A loop tryptophan, with its broad indole ring, was the most distinctive residue of a site formed from strands, loops and helices on the target, the CRISPR-associated endoribonuclease Cas2 from Bacillota.

Target sequence: MSGKMKYYLVCYDIREPKRWKKCFRLMKGYGERIQYSVFQCYLSERAMAQLRWELAKILSKEDSLLIAPIYAPDQNKIIQWNMSAEWSPDRERFKTL

Starting minibinder, 63 residues: QVVVVFVSPRLIEMLERVYRGIRRELPELERRGLEGSARYAFKRALARTLRDIIEERRARRRQ

In silico complex, binder last:
Amino acid sequence: MSGKMKYYLVCYDIREPKRWKKCFRLMKGYGERIQYSVFQCYLSERAMAQLRWELAKILSKEDSLLIAPIYAPDQNKIIQWNMSAEWSPDRERFKTL
Amino acid sequence: QVVVVFVSPRLIEMLERVYRGIRRELPELERRGLEGSARYAFKRALARTLRDIIEERRARRRQ
Repeated sequence: MSGKMKYYLVCYDIREPKRWKKCFRLMKGYGERIQYSVFQCYLSERAMAQLRWELAKILSKEDSLLIAPIYAPDQNKIIQWNMSAEWSPDRERFKTL
Repeated sequence: QVVVVFVSPRLIEMLERVYRGIRRELPELERRGLEGSARYAFKRALARTLRDIIEERRARRRQ
């Protein structure tokens, strides 16, 4: 199956407080907060598609949304994607971020 | 790849603050000997992603 997990940055700027609270509650179920409106998520393509669909139901045309993959290979060598360093991979820690 | 609905200057300012925070955090992790950890690798990847987004927006403004 091609349900590989990827890291995503999800950030938004929602002006209306009630929509902001709805989005915040939604995002807590999908990822880890970095700042009030900035999340890091570890999701399959299917889960990201579901998140996008749910965000679209909350957001208004005046709101800002950016979703970007955080580029990191998911193989044993994922730590070396920044070729400036050689590190040991930490096999167990990404899920608890 | 990137999904963008509308990117306001305010959203870019938020990303810049996150980026600066991570840039301060990375040396702290290095002092603790955590360069080999998954957390450190992730923070570096995130910082690179943020920098690319911010620089792309700055290049557009210079046109």

All structures were computed, and each effect described reflects a prediction about the interface rather than a measurement. Each mutant was made from the best design so far, termed the template. Residues belong to the binder unless assigned to the target.

Against the starting template, Val5Phe with Arg48Ala was predicted to leave binding about unchanged. On the binder's strand, Phe5 kept the backbone hydrogen bond and packing with target Leu65 and also reached target Leu59. In the second helix, Ala48 met target Pro73, whereas arginine had lacked a steady partner. The pose shifted, and the added contacts brought no evident benefit.

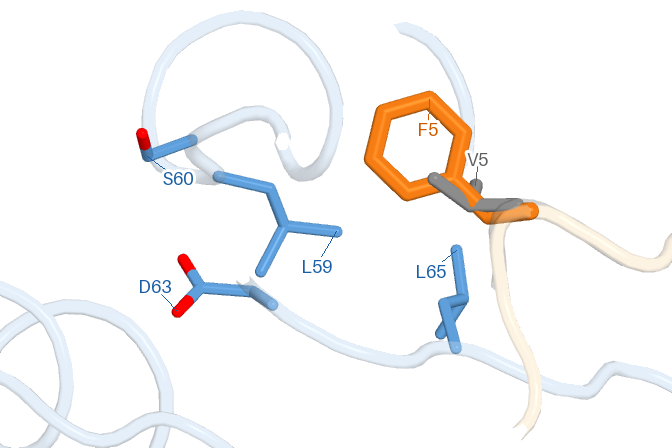
Val5Phe near target Leu59 and Leu65, with the old binder laid onto the new pose, the old side chain gray, the new one orange and target residues blue. In every panel, a dashed line is a polar contact in that particular model; some don't hold up in repeat predictions, and the text doesn't count them.

As a result of Arg44Asn, Leu46Tyr and Arg48Leu, all in the second helix, much predicted affinity was lost. Leu46 had rested against target Ile70, while neither arginine had made a lasting contact. The mutant could not be placed reliably, so crowding by the larger tyrosine remained only a possible cause.

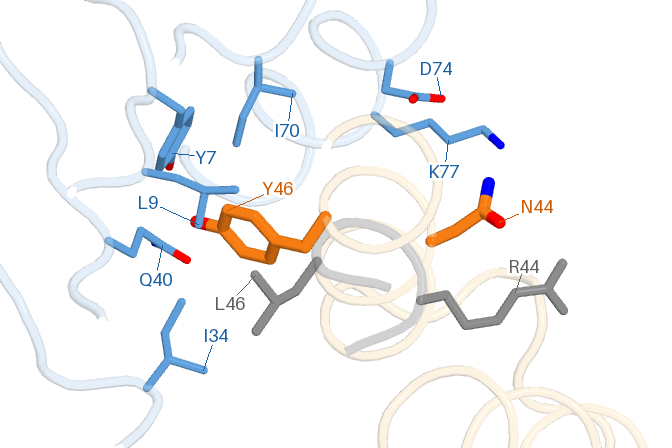
Leu46Tyr and Arg44Asn, with target Leu9, Ile34, Ile70 and Asp74.

Ala38His, Arg39Leu and Leu46Lys were evaluated together, and this mutant was predicted to bind far more weakly than the template. Of these second-helix positions, only Leu46 had steadily touched the target, and again no dependable pose emerged. Both unplaced mutants had lost this leucine, suggesting that the surface at target Ile70 preferred an uncharged aliphatic partner.

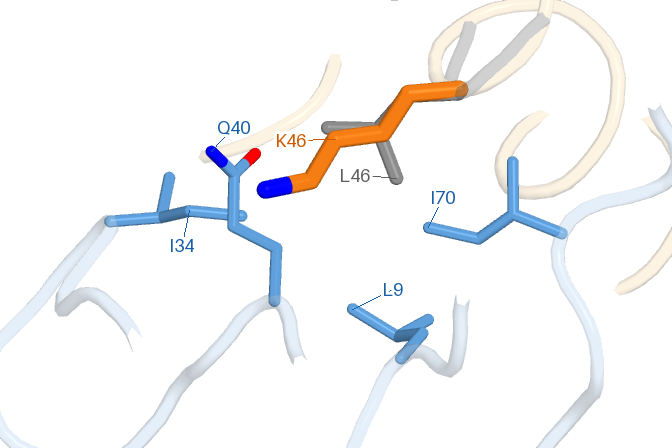
Leu46Lys near target Leu9, Ile34 and Ile70, with the mutant laid onto the template's pose.

Relative to the template, Gln1Ala with Arg10Met was predicted to give a poorer binder. The terminal residue only grazed target Ile67 and Pro69 in either form. In the first helix, Arg10 had formed a salt bridge with target Asp13, which Met10 scarcely reached in the shifted pose. Losing that pairing probably outweighed any relief from the nearby positive charge of target Arg15.

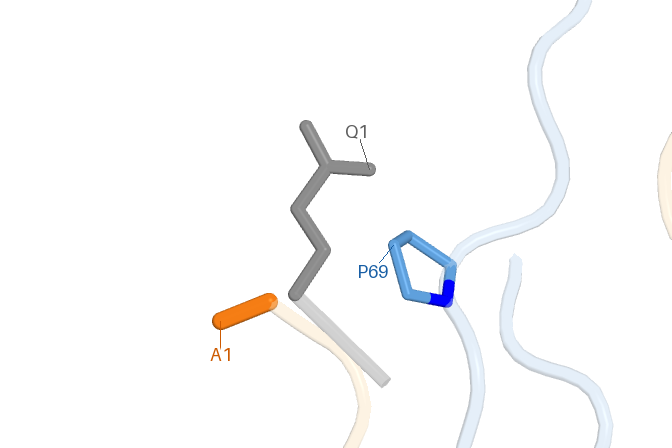
Gln1Ala beside target Pro69.

Through Gln1Ser, Val3Glu and Phe6Asn, predicted affinity was gained, and this mutant became the template. Glu3 kept the strand's backbone hydrogen bond with target Ile67 and added a salt bridge to target Arg52, against which valine had merely packed. In the following loop, Asn6 traded packing on target Ser64 for a hydrogen bond to the backbone of target Glu62. Ser1 remained peripheral. The pose shifted, bringing Val2 and Val4 onto target Leu66. Better polar pairing plausibly helped, although no substitution was isolated.

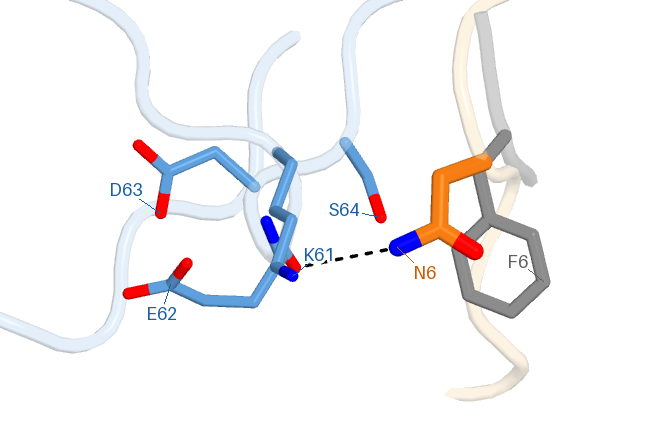
Phe6Asn beside target Lys61, Glu62, Asp63 and Ser64.

A mutant carrying Ser1Ile, Arg10Gly and Phe42Leu was expected to bind more weakly than the new template. Gly10 gave up the salt bridge to target Asp13 and may have loosened the first helix. In the second helix, Leu42 retained target Tyr7, Gln40 and Ile78 but, unlike the larger ring, missed target Ile70. Ile1 stayed marginal, and Val2 lost target Leu66.

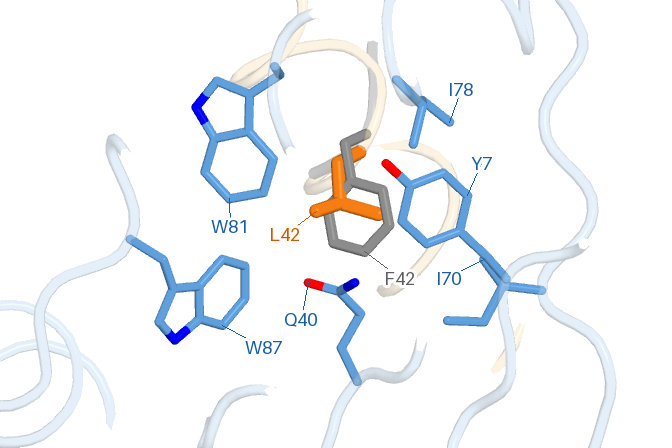
Phe42Leu among target Tyr7, Gln40, Ile70 and Ile78.

Against the template, Arg39Leu with Lys43Leu was predicted to make a better binder, and both were carried forward. Leu39 lay against target Trp81, as arginine had, and Leu43 joined it where lysine had made no steady contact. Val18 also gained target Trp81 and Met83, and Arg17 gained target Trp87. Leucines one turn apart on the second helix probably offered the indole a better nonpolar surface than the flexible, charged pair.

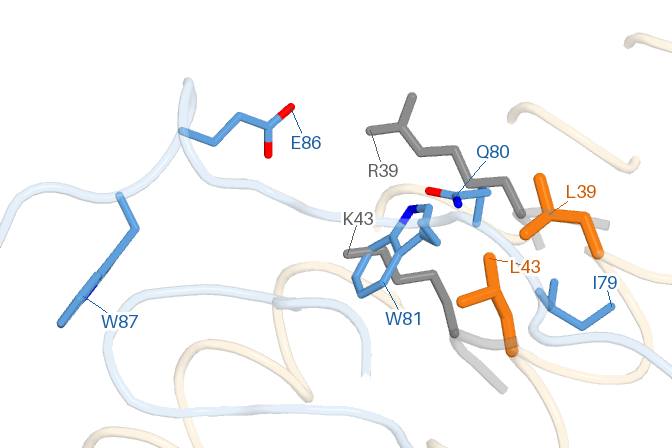
Arg39Leu and Lys43Leu, with target Ile79, Trp81 and Trp87.

With Val2Ile, Val5Ile and Leu39Arg, computed affinity fell sharply. Ile2, just before the strand, kept target Ala68 but lost target Leu66, while Ile5 added packing on target Leu65. Arg39 lay against target Trp87 instead of Trp81, and the recently gained contacts of Arg17 and Val18 disappeared. Disruption around the target's tryptophans was a plausible cause.

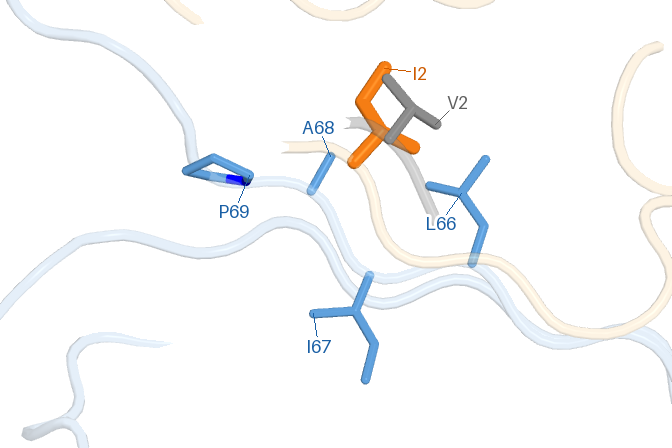
Val2Ile beside target Leu66, Ile67 and Ala68.

Met14His, Arg17Val and Phe42Lys were evaluated next, and modelled binding was far weaker than the template's. In the first helix, His14 lost the packing on target Asp13, and Val17 met target Phe94 instead of Trp87. Lys42 kept target Gln40 but exchanged target Tyr7, Ile70 and Ile79 for Ile78 and Trp81. A charge in this largely nonpolar patch was probably costly, though its share was unresolved.

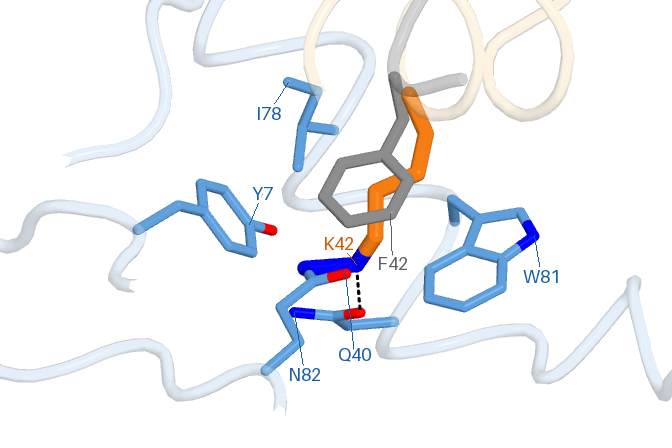
Phe42Lys near target Tyr7, Gln40, Ile78 and Trp81, with the old binder laid onto the new pose.

Compared with the template, Val5Lys, Arg10Tyr and Arg17Tyr left predicted binding much the same and were not retained. Tyr10 lost the salt bridge but still touched target Asp13 and extended to target Trp87, Pro89 and Arg93. Lys5 added hydrogen bonds to the target backbone at Ser60, Lys61 and Asp63, while Tyr17 added packing on target Gln35 and Met83. These gains may have offset the missing charge pair.

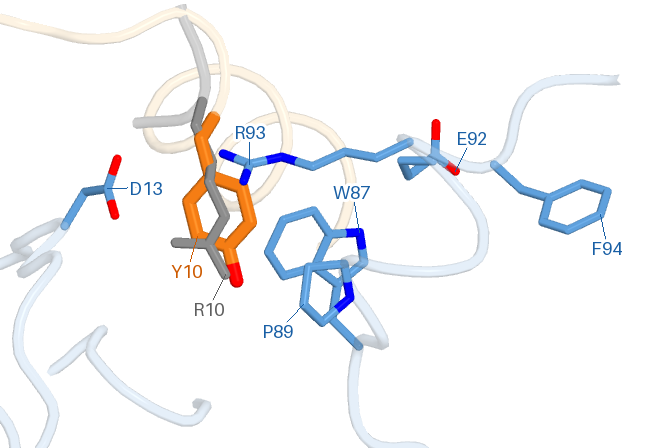
Arg10Tyr among target Asp13, Trp87, Pro89 and Arg93.

As a result of Arg10Ile, Arg17Asn and Leu43Ile, predicted affinity was lost. Ile10 touched target Asp13 and Pro89 but could form no salt bridge. Asn17 and Ile43 kept their respective target partners, Trp87 and Trp81, yet Val18 left target Trp81 and Thr49 lost its hydrogen bond to the backbone of target Pro69. Here the new contacts apparently did not compensate.

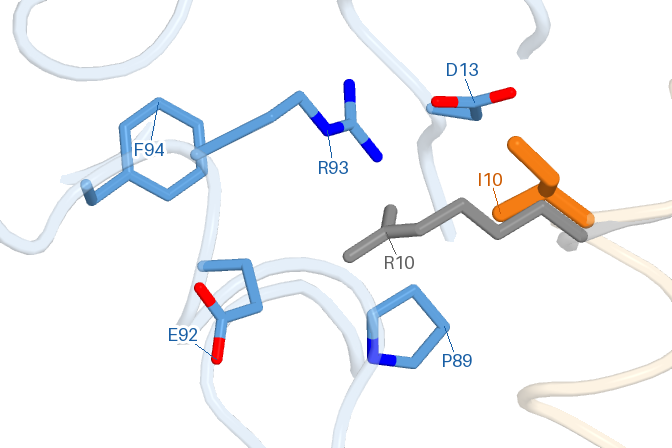
Arg10Ile near target Asp13, Pro89 and Arg93.

The mutant combining Val18Leu and Leu39Arg was predicted to bind far more weakly than the template. From the first helix, Val18 had nestled among target Ile34, Gln35, Val38, Trp81 and Met83. In the shifted pose, Leu18 kept only target Ile34 and Gln35 and picked up Phe94. Arg39 left target Trp81 and merely brushed Trp87 and its neighbors. Either substitution could have disturbed the nonpolar cluster.

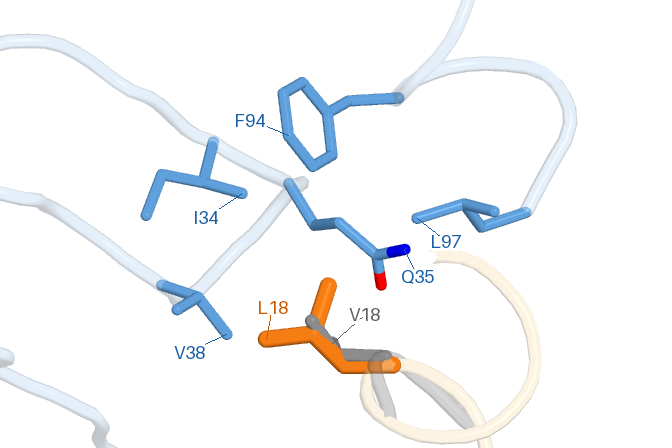
Val18Leu near target Ile34, Gln35, Val38 and Phe94, with the old binder laid onto the new pose.

Against the template, Arg10Lys, Val18Leu and Glu25Ile were predicted to yield a poorer binder. Despite its charge, Lys10 touched target Asp13 without a salt bridge. Leu18 retained only target Gln35 and Met83, again suggesting that leucine fitted less well than valine. Ile25 reached target Met83, whereas glutamate had only skimmed target Trp81, but this did not make up the deficit.

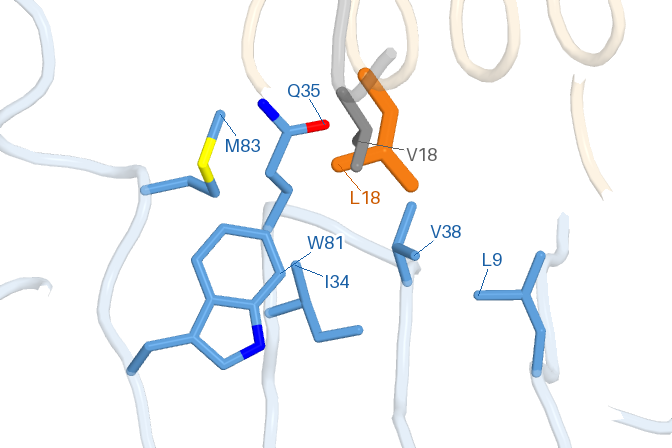
Val18Leu among target Ile34, Gln35, Val38, Trp81 and Met83.

With Val2Ile and Ile22Val, predicted affinity was neither appreciably gained nor lost, and the template stood. Ile2 preserved the packing on target Leu66 and Ala68, and Val22, in the first helix, still reached target Trp81. These conservative exchanges seemed tolerated, although Val18 lost target Trp81 and Leu46 lost target Leu9.

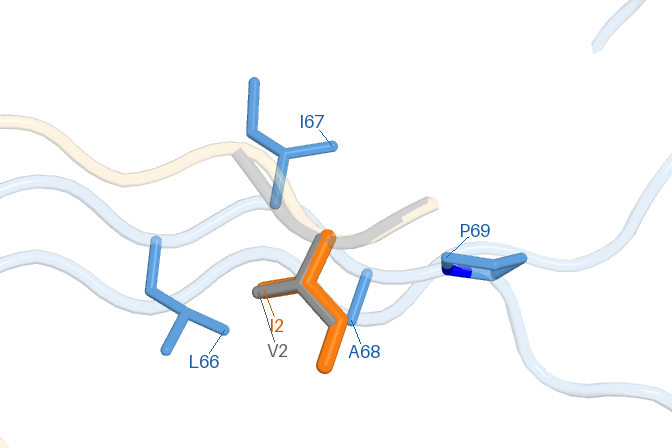
Val2Ile alongside target Leu66, Ala68 and Pro69.

Val5Ile and Leu39Arg were evaluated as a pair, and computed binding was far weaker than the template's. Ile5 again added packing on target Leu65. Arg39 still touched target Trp81 but lay near the like charge of target Arg93, and the shifted pose parted Val18 from target Trp81 and Met83. Every mutant restoring Arg39 fared far worse, which implicated that substitution, although it was never made alone.

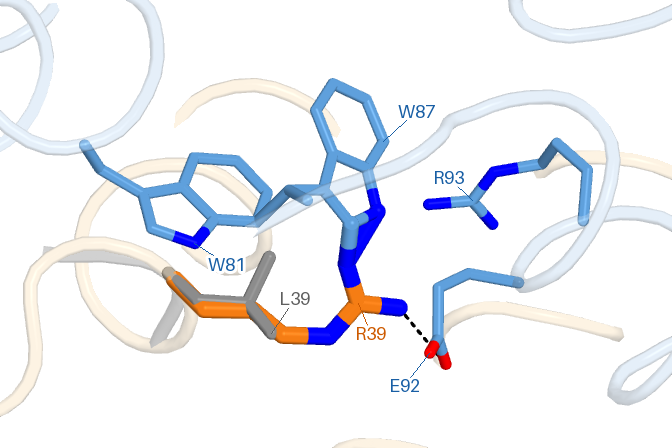
Leu39Arg near target Trp81, Trp87 and Arg93, with the old binder laid onto the new pose.

Following Val2Thr, Ala45Asp and Ile53Val, a large amount of predicted affinity was lost. Thr2 and Val53 both maintained contact with target Leu66. In the second helix, Ala45 had sat against target Ala72, which Asp45 hardly touched, and Ala38, Ala41 and Thr49 lost their contacts with the same target loop. A carboxylate in place of a closely packed methyl group was the likeliest explanation.

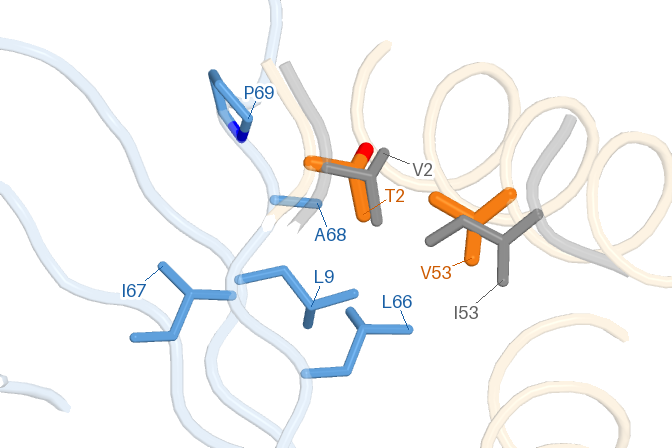
Val2Thr and Ile53Val, with target Leu9, Leu66 and Ala68.

The best design overall carried Gln1Ser, Val3Glu, Phe6Asn, Arg39Leu and Lys43Leu. It was predicted to bind far better than the starting design, through a confidently modelled interface.

Final sequence: SVEVVNVSPRLIEMLERVYRGIRRELPELERRGLEGSALYAFLRALARTLRDIIEERRARRRQ

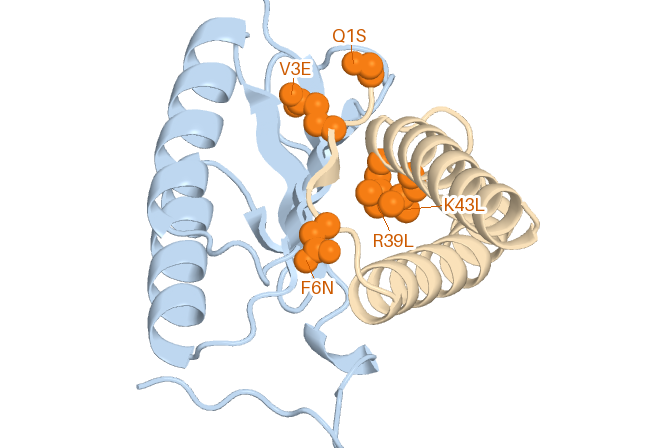
The final complex, with the target pale blue, the binder pale orange and the side chains that differ from the start as orange spheres.

Overall, the predictions favored a binder strand whose backbone at positions 3 and 5 paired with target Ile67 and Leu65. Polar partners surrounded it: glutamate at 3 for target Arg52, asparagine at 6 for the target backbone around Glu62, and arginine at 10 for target Asp13. Of the replacements at 10, only tyrosine appeared in a mutant that held level, alongside other new contacts.

On the helices, the predictions favored nonpolar side chains of fitting size: leucines at 39 and 43 against target Trp81, a compact valine at 18, phenylalanine at 42 by target Tyr7 and Ile70, alanine at 45, and leucine at 46 on target Leu9 and Ile70. Leu11 and Leu15 covered target Cys11 but were never varied, while positions 2, 5 and 22 tolerated some change. With the caveat that substitutions always came in groups, the predictions disfavored charge at 39, 42, 45 or 46, extra bulk at 18 or 46, and uncompensated loss of the salt bridge at 10.